The target is the sulfur carrier protein ThiS from Gammaproteobacteria.

Target sequence: MIIRVNGQPRDIPESCSAQHLITLLEMQNDKIAMEVNLEIVPRSTYSDFILKADDNVEIVRAIGGGKL

Starting minibinder sequence: QNNIFEEIEDFSEGIDMILKRLYKETGSEEVEAAIEFFSFEMKNFKEEIKDLDEEDIREKFEAFRLSIRKYIRNLKKKLKLQ

Predicted structure:
């Protein structure tokens, strides 16, 4: 299914969770904030949040936050 | 696990990260003020819910999230007009 991530179309598996998307993007070790359709998805809910076709996803990385 | 307090903290961190990125991108004093405004609103919200049960906390949190989303959307519109 197709979603938009930071304005770019991306083909992802059906029933893809927010956590699975983060792993596909290789951001699992980054401190991030995620919005889906202008709603913050709390980090503690990533594994339970199932993305839908045509979702608009915005991902922001921490400023000055440690990596790792 | 869906601990409501953990969800609230995750939300707080997410909004703070969005606002700090906006400030880095724009240099806007209005965004800088929004960072402080949100910090104050989070403190007041946490005080409002501290004696409530989880069901009431979730209801108030939903309303709070929607009000903050509206505030952020309006802030972004103002930046485009400046």

The structures and binding effects described here are plausible, but all come from computation rather than measurement.

## Mutant 1: N2D/E13H

Binder residue N2 lies in a loop and E13 in helix 1. Neither has assignable contacts, because the starting design cannot be placed reliably on ThiS. The mutant is expected to be a weaker binder. Its placement is also uncertain, so contacts offer no explanation, and the starting design remains the parent sequence, the best so far.

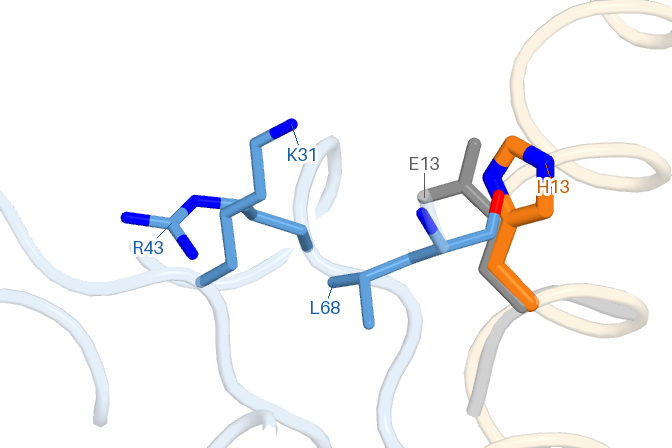
E13H is shown near target K31, R43 and L68, with the old side chain in gray, the new one in orange and target residues in blue. Only one of the repeated predictions is pictured each time, with dashes for its possible hydrogen bonds; some don't hold up in repeat predictions, and the text doesn't count them.

## Mutant 2: D10M/I18Y

In binder helix 1, methionine replaces the acidic D10 and tyrosine replaces I18, neither of which has a known partner. A weaker binder is expected, and both changes are dropped. The added bulk brings no dependable binding arrangement to interpret.

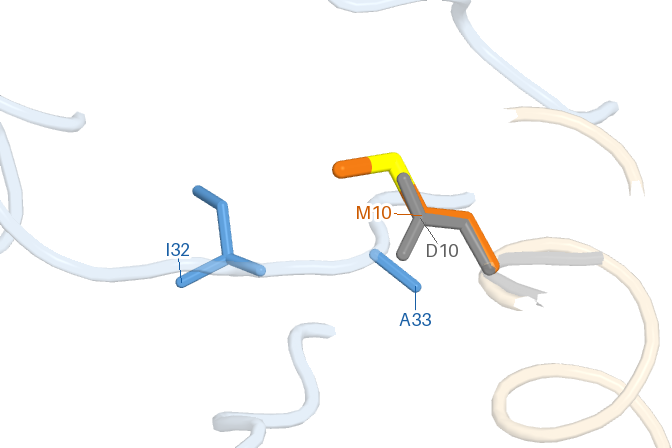
D10M is shown near target I32 and A33, with the old binder laid onto the new pose.

## Mutant 3: E7D/I18R

These changes shorten the binder's E7 and put a positive charge at position 18, both in helix 1 and without established contacts. This pair is expected to make a weaker binder and is discarded. With the complex still unresolved, the cause is unclear.

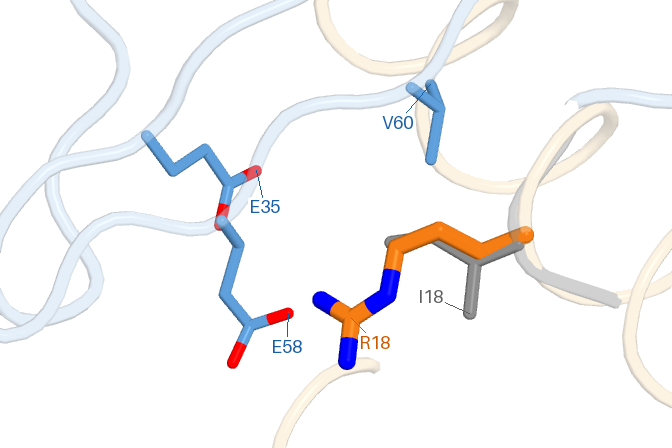
I18R is shown near target E35, E58 and V60, with the old binder laid onto the new pose.

## Mutant 4: I18S/R69D

Binder I18 becomes small and polar, while R69 in helix 3 has its charge reversed. What either originally touches is unknown. The expectation is a weaker binder, so the parent sequence stays. No trustworthy interface emerges, though every mutant so far that replaces I18 has fared worse, hinting that isoleucine is useful there.

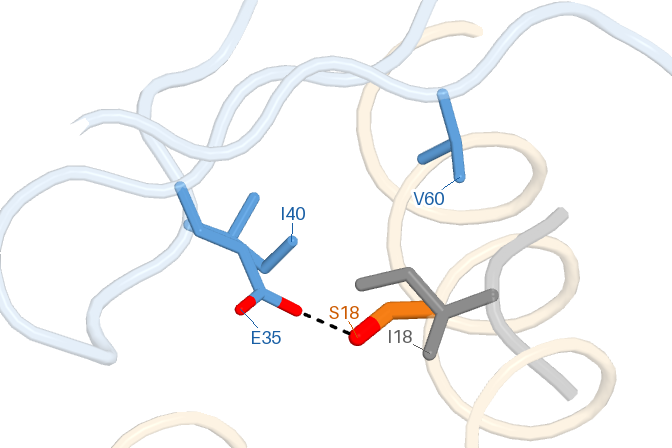
I18S is shown near target E35, I40 and V60.

## Mutant 5: K20I/R69L

The binder's K20 in helix 1 and R69 in helix 3, both without defined partners, trade positive charges for hydrophobic side chains. The result is expected to be a weaker binder and is set aside. Its position on ThiS remains too uncertain to suggest why.

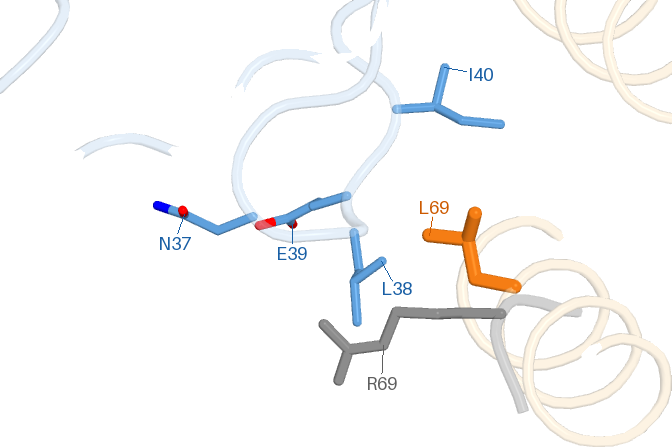
R69L is shown near target N37, L38, E39 and I40.

## Mutant 6: K20M/K24R

Two lysines in binder helix 1, neither with known contacts, are replaced: one loses its charge and the other keeps it. This mutant is expected to bind about as well as the parent sequence, which is retained. It still has no settled place on the target.

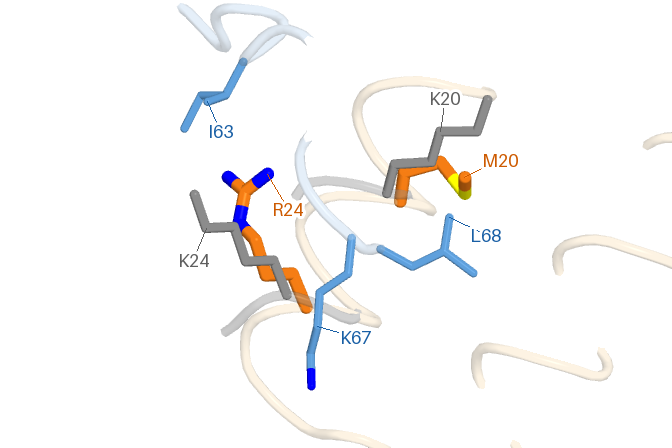
K24R and K20M are shown near target I63, K67 and L68.

## Mutant 7: F11Y/G14A

In binder helix 1, F11 gains a hydroxyl group and G14 a methyl group. Neither original residue has an identifiable partner. The mutant is expected to be a much stronger binder, and it becomes the parent sequence.

A defined interface now appears, with binder Y11 resting against target I40 and binder A14 against target A33 and I40. Alanine favors a helix more than glycine does, so it may steady helix 1 while filling a small hydrophobic space. The tyrosine could matter too, and their contributions cannot be separated.

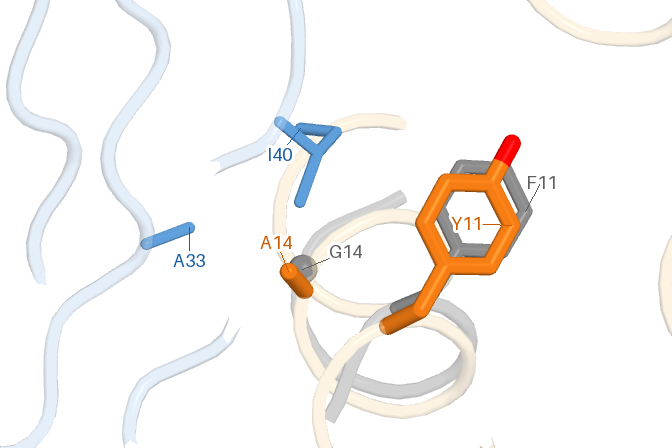
G14A and F11Y are shown with target A33 and I40.

## Mutant 8: D10Q/R69V

Binder D10 lies against target P42 and R43, forms a salt bridge with R43, and hydrogen-bonds to the side chain and backbone of target S44. In helix 3, binder R69 forms a salt bridge with target E39. Replacing both is expected to give a much weaker binder, and the changes are dropped.

The binder can no longer be placed reliably. Neither glutamine nor valine can form a salt bridge, so a likely reason is the loss of charge pairing on both helices at once.

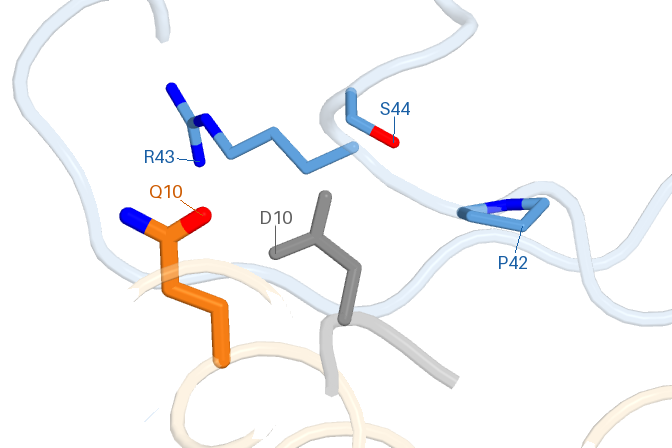
D10Q is shown with target P42, R43 and S44.

## Mutant 9: Y11W/M17F

Both changes bring larger aromatic groups to binder helix 1, where Y11 touches target I40 and M17 lies across target K31, I32, A33 and A62. A weaker binder is expected, leaving the parent sequence in place.

Binder W11 still meets target I40, and F17 extends its reach to target V60 and R61. However, binder A14 loses target A33, binder K24 loses target I63, and binder R65 loses its hydrogen bond to the target I40 backbone. The rings may prop the binder away from the surface, so that local gains cost contacts elsewhere.

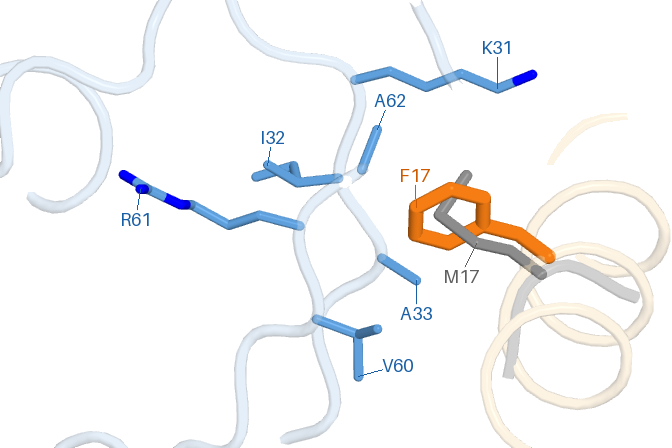
M17F is shown with target K31, I32, A33, V60, R61 and A62.

## Mutant 10: A14V/R65V

Binder A14 sits against target A33 and I40, and binder R65, in helix 3, hydrogen-bonds to the backbone of target I40. With valine at both positions, the design is expected to be a much weaker binder and is not kept.

The defined interface disappears. Valine is branched next to the backbone and less comfortable in a helix, and it may overfill the space that alanine occupies. Losing the arginine's hydrogen bond could also contribute.

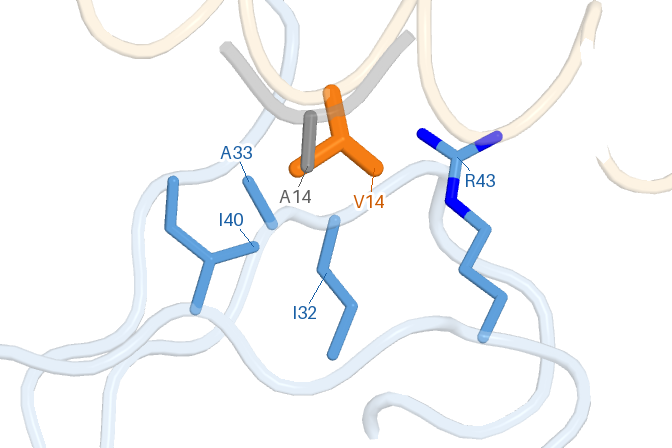
A14V is shown with target I32, A33, I40 and R43.

## Mutant 11: M17D/K24A

Aspartate replaces binder M17, which covers target K31, I32, A33 and A62. Further along helix 1, alanine replaces K24, which leans on target I63. The expected outcome is a much weaker binder, so neither change carries forward.

No dependable arrangement survives. A short, charged side chain is costly to bury against a largely nonpolar patch, and alanine probably cannot reach target I63 as the long lysine does.

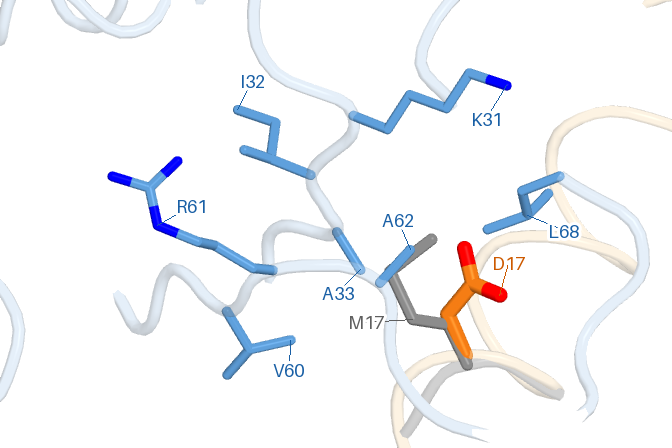
M17D is shown with target K31, I32, A33, V60, R61, A62 and L68.

## Mutant 12: E7T/D10Q

Binder E7 touches target T45, and D10, one helical turn away, engages target P42, R43 and S44. Making both neutral is expected to produce a much weaker binder, and the parent sequence stands.

Again the binder's placement becomes uncertain. Sharing D10Q with mutant 8 suggests that the short, charged aspartate matters beside target R43 and S44, although that change is never tested alone.

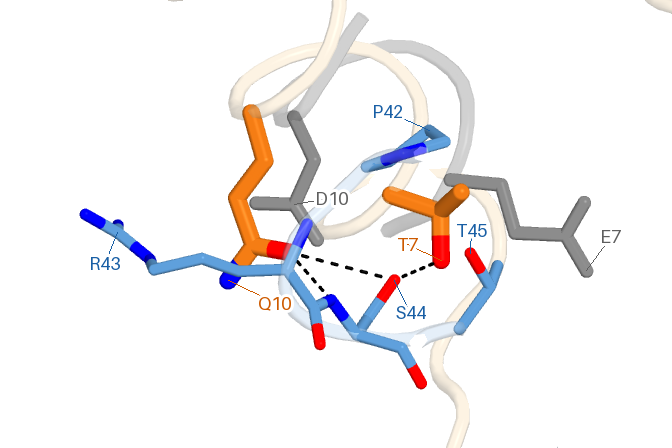
D10Q and E7T are shown with target P42, R43, S44 and T45.

## Mutant 13: E6Q/R21A

In binder helix 1, E6 rests on target S44, while R21 touches target V60 and hydrogen-bonds to the backbone of target R61. This mutant is expected to be a stronger binder and takes over as the parent sequence.

Binder Q6 only grazes target S44, and A21 keeps the contact with target V60 without the hydrogen bond. Binder Y11 now reaches target P42 and binder I18 reaches target I40, while binder D10 stops lying against target R43 and binder A14 leaves target I40. Removing a bulky arginine may let the helix settle differently, but the contacts do not clearly explain the gain or assign it to either change.

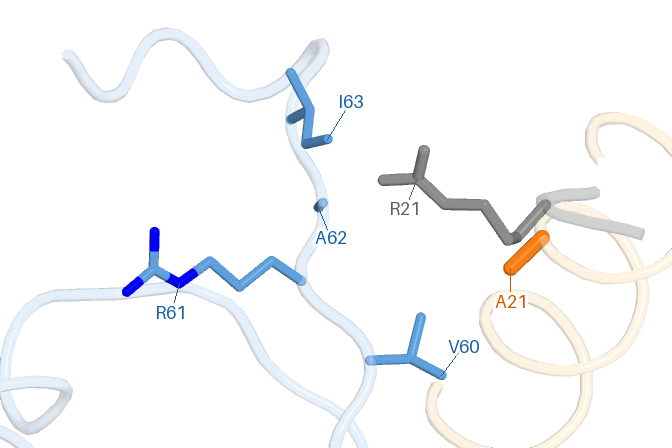
R21A is shown with target V60, R61, A62 and I63.

## Mutant 14: M17I/R73I

Isoleucine replaces binder M17, which contacts target K31, I32, A33, R61 and A62, and binder R73 in helix 3, which touches target L38. A much stronger binder is expected, and both changes enter the parent sequence.

Binder I17 exchanges target R61 for V60 and keeps the other partners. Binder I73 stays on target L38, and binder R69 gains a hydrogen bond to that residue's backbone. Compact isoleucine may fit the patch around position 17 better than flexible methionine or bulky phenylalanine, and it is a more natural neighbor for leucine than arginine is. Either change, or both, could account for the gain.

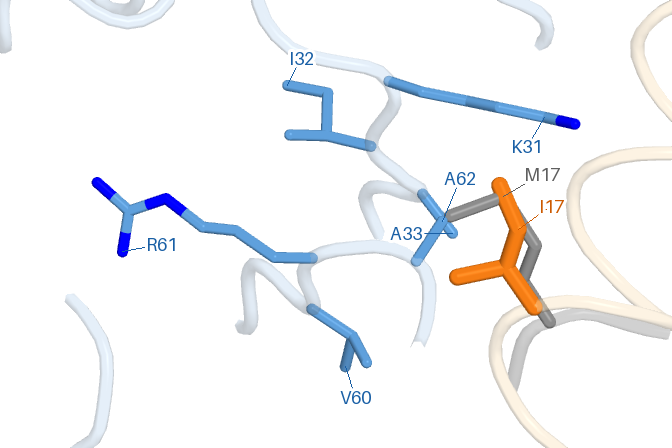
M17I is shown with target K31, I32, A33, V60, R61 and A62.

## Mutant 15: E7Y/Y11I

Binder E7, which touches target T45, becomes aromatic, while binder Y11, which lies on target I40 and P42, loses its ring. The combination is expected to be a weaker binder and is left behind.

Binder Y7 meets target P42 instead of T45, and I11 retains the tyrosine's partners. Binder E13 gains a salt bridge with target R43, and binder A14 shifts from target A33 to I40. The helix may be sitting less favorably, though the contacts give no clear cause.

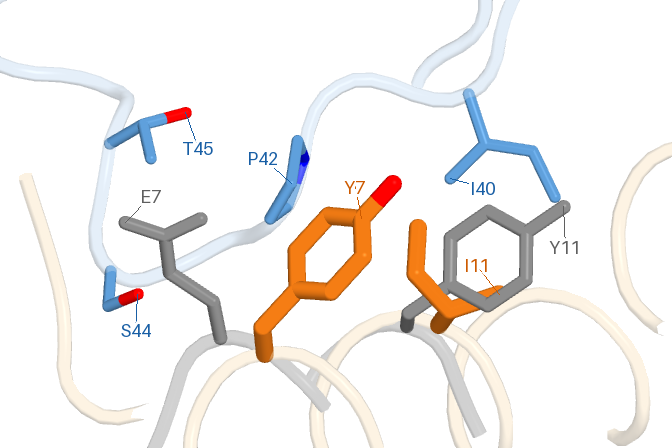
Y11I and E7Y are shown with target I40, P42, S44 and T45.

## Mutant 16: Q6N/E7A

These changes shorten neighboring side chains in binder helix 1: Q6, which brushes target S44, and E7, which rests on target T45. The expectation is a much weaker binder, and the parent sequence is unchanged.

Binder N6 has no consistent partner, A7 only skims target S44, and binder Y11 loses target P42. This end of the helix seems to loosen. The other mutants that replace E7 also fare worse, consistent with a role for glutamate, though each carries a second change.

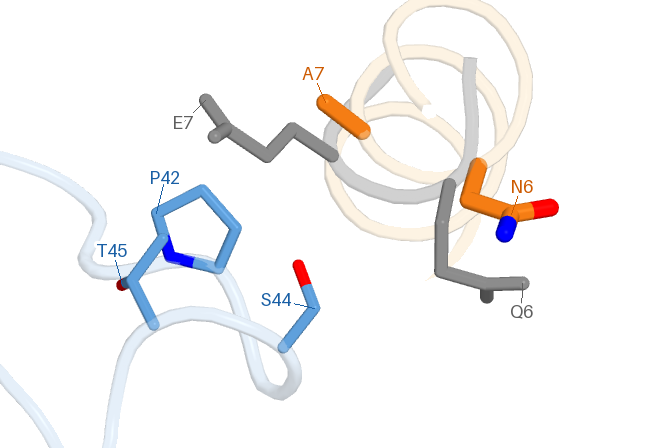
E7A and Q6N are shown with target P42, S44 and T45.

## Mutant 17: I15V/I17E

Binder I15, which touches target I40, is trimmed to valine. Glutamate replaces binder I17, which covers target K31, I32, A33, V60 and A62. This design is expected to be a much weaker binder and is not adopted.

Binder V15 still meets target I40, and binder A21 regains a touch on target V60. Binder E17 hydrogen-bonds to the target I63 backbone but keeps only A62 of the isoleucine's partners. As with aspartate in mutant 11, an acidic side chain probably cannot replace the hydrophobic cover here.

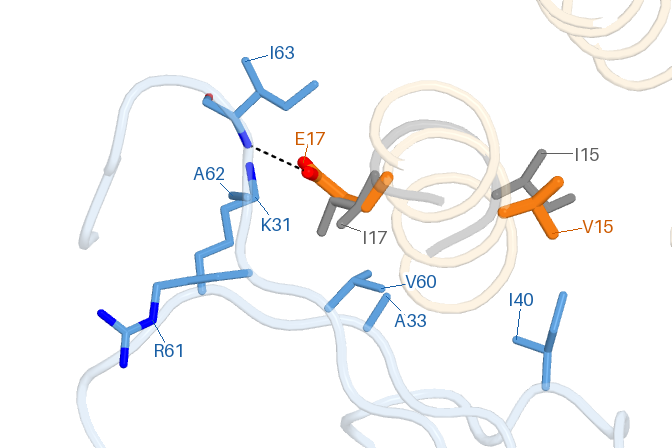
I17E and I15V are shown with target K31, A33, I40, V60, R61, A62 and I63.

## What the predictions favor

The best design overall is mutant 14, carrying E6Q/F11Y/G14A/M17I/R21A/R73I. It has a confidently modelled interface and is expected to be a much stronger binder than the starting design.

Final sequence: QNNIFQEIEDYSEAIDIILKALYKETGSEEVEAAIEFFSFEMKNFKEEIKDLDEEDIREKFEAFRLSIRKYIINLKKKLKLQ

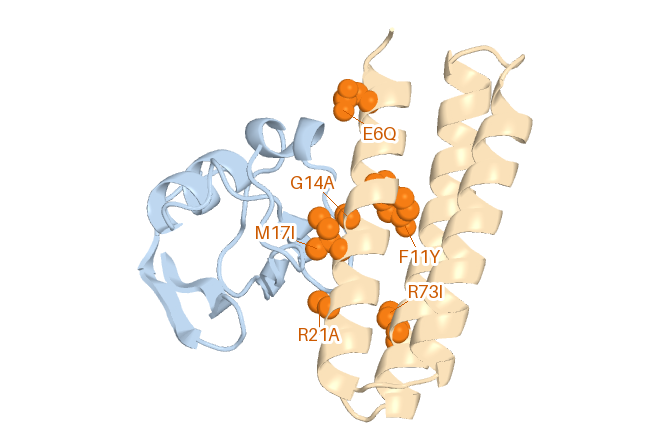
The whole final complex is shown with the target in pale blue, the binder in pale orange and side chains that differ from the start as orange spheres.

The predictions favor a helix with closely fitted, mostly hydrophobic side chains over the target's strand residues I32, A33 and V60 and loop residues I40, P42 and A62. On the binder, that means tyrosine at 11, a small alanine at 14, and isoleucines at 15, 17 and 18. Helix 3 adds isoleucine at 73 against target L38.

Polar residues border this core. Binder D10 hydrogen-bonds to target S44, binder E7 rests on target T45, and binder K24 reaches target I63. Salt bridges join binder E13 to target K31, binder R69 to target E39, and binder K76 to target E35, with R69 also hydrogen-bonding to the backbone of target N37 and L38.

Since every mutant pairs two changes, preferences at single positions remain inferences. With that caution, the predictions argue against acidic side chains at binder position 17, extra bulk at 11, 14 and 17, shortening 6 and 7, and giving up the charges of D10 and R69.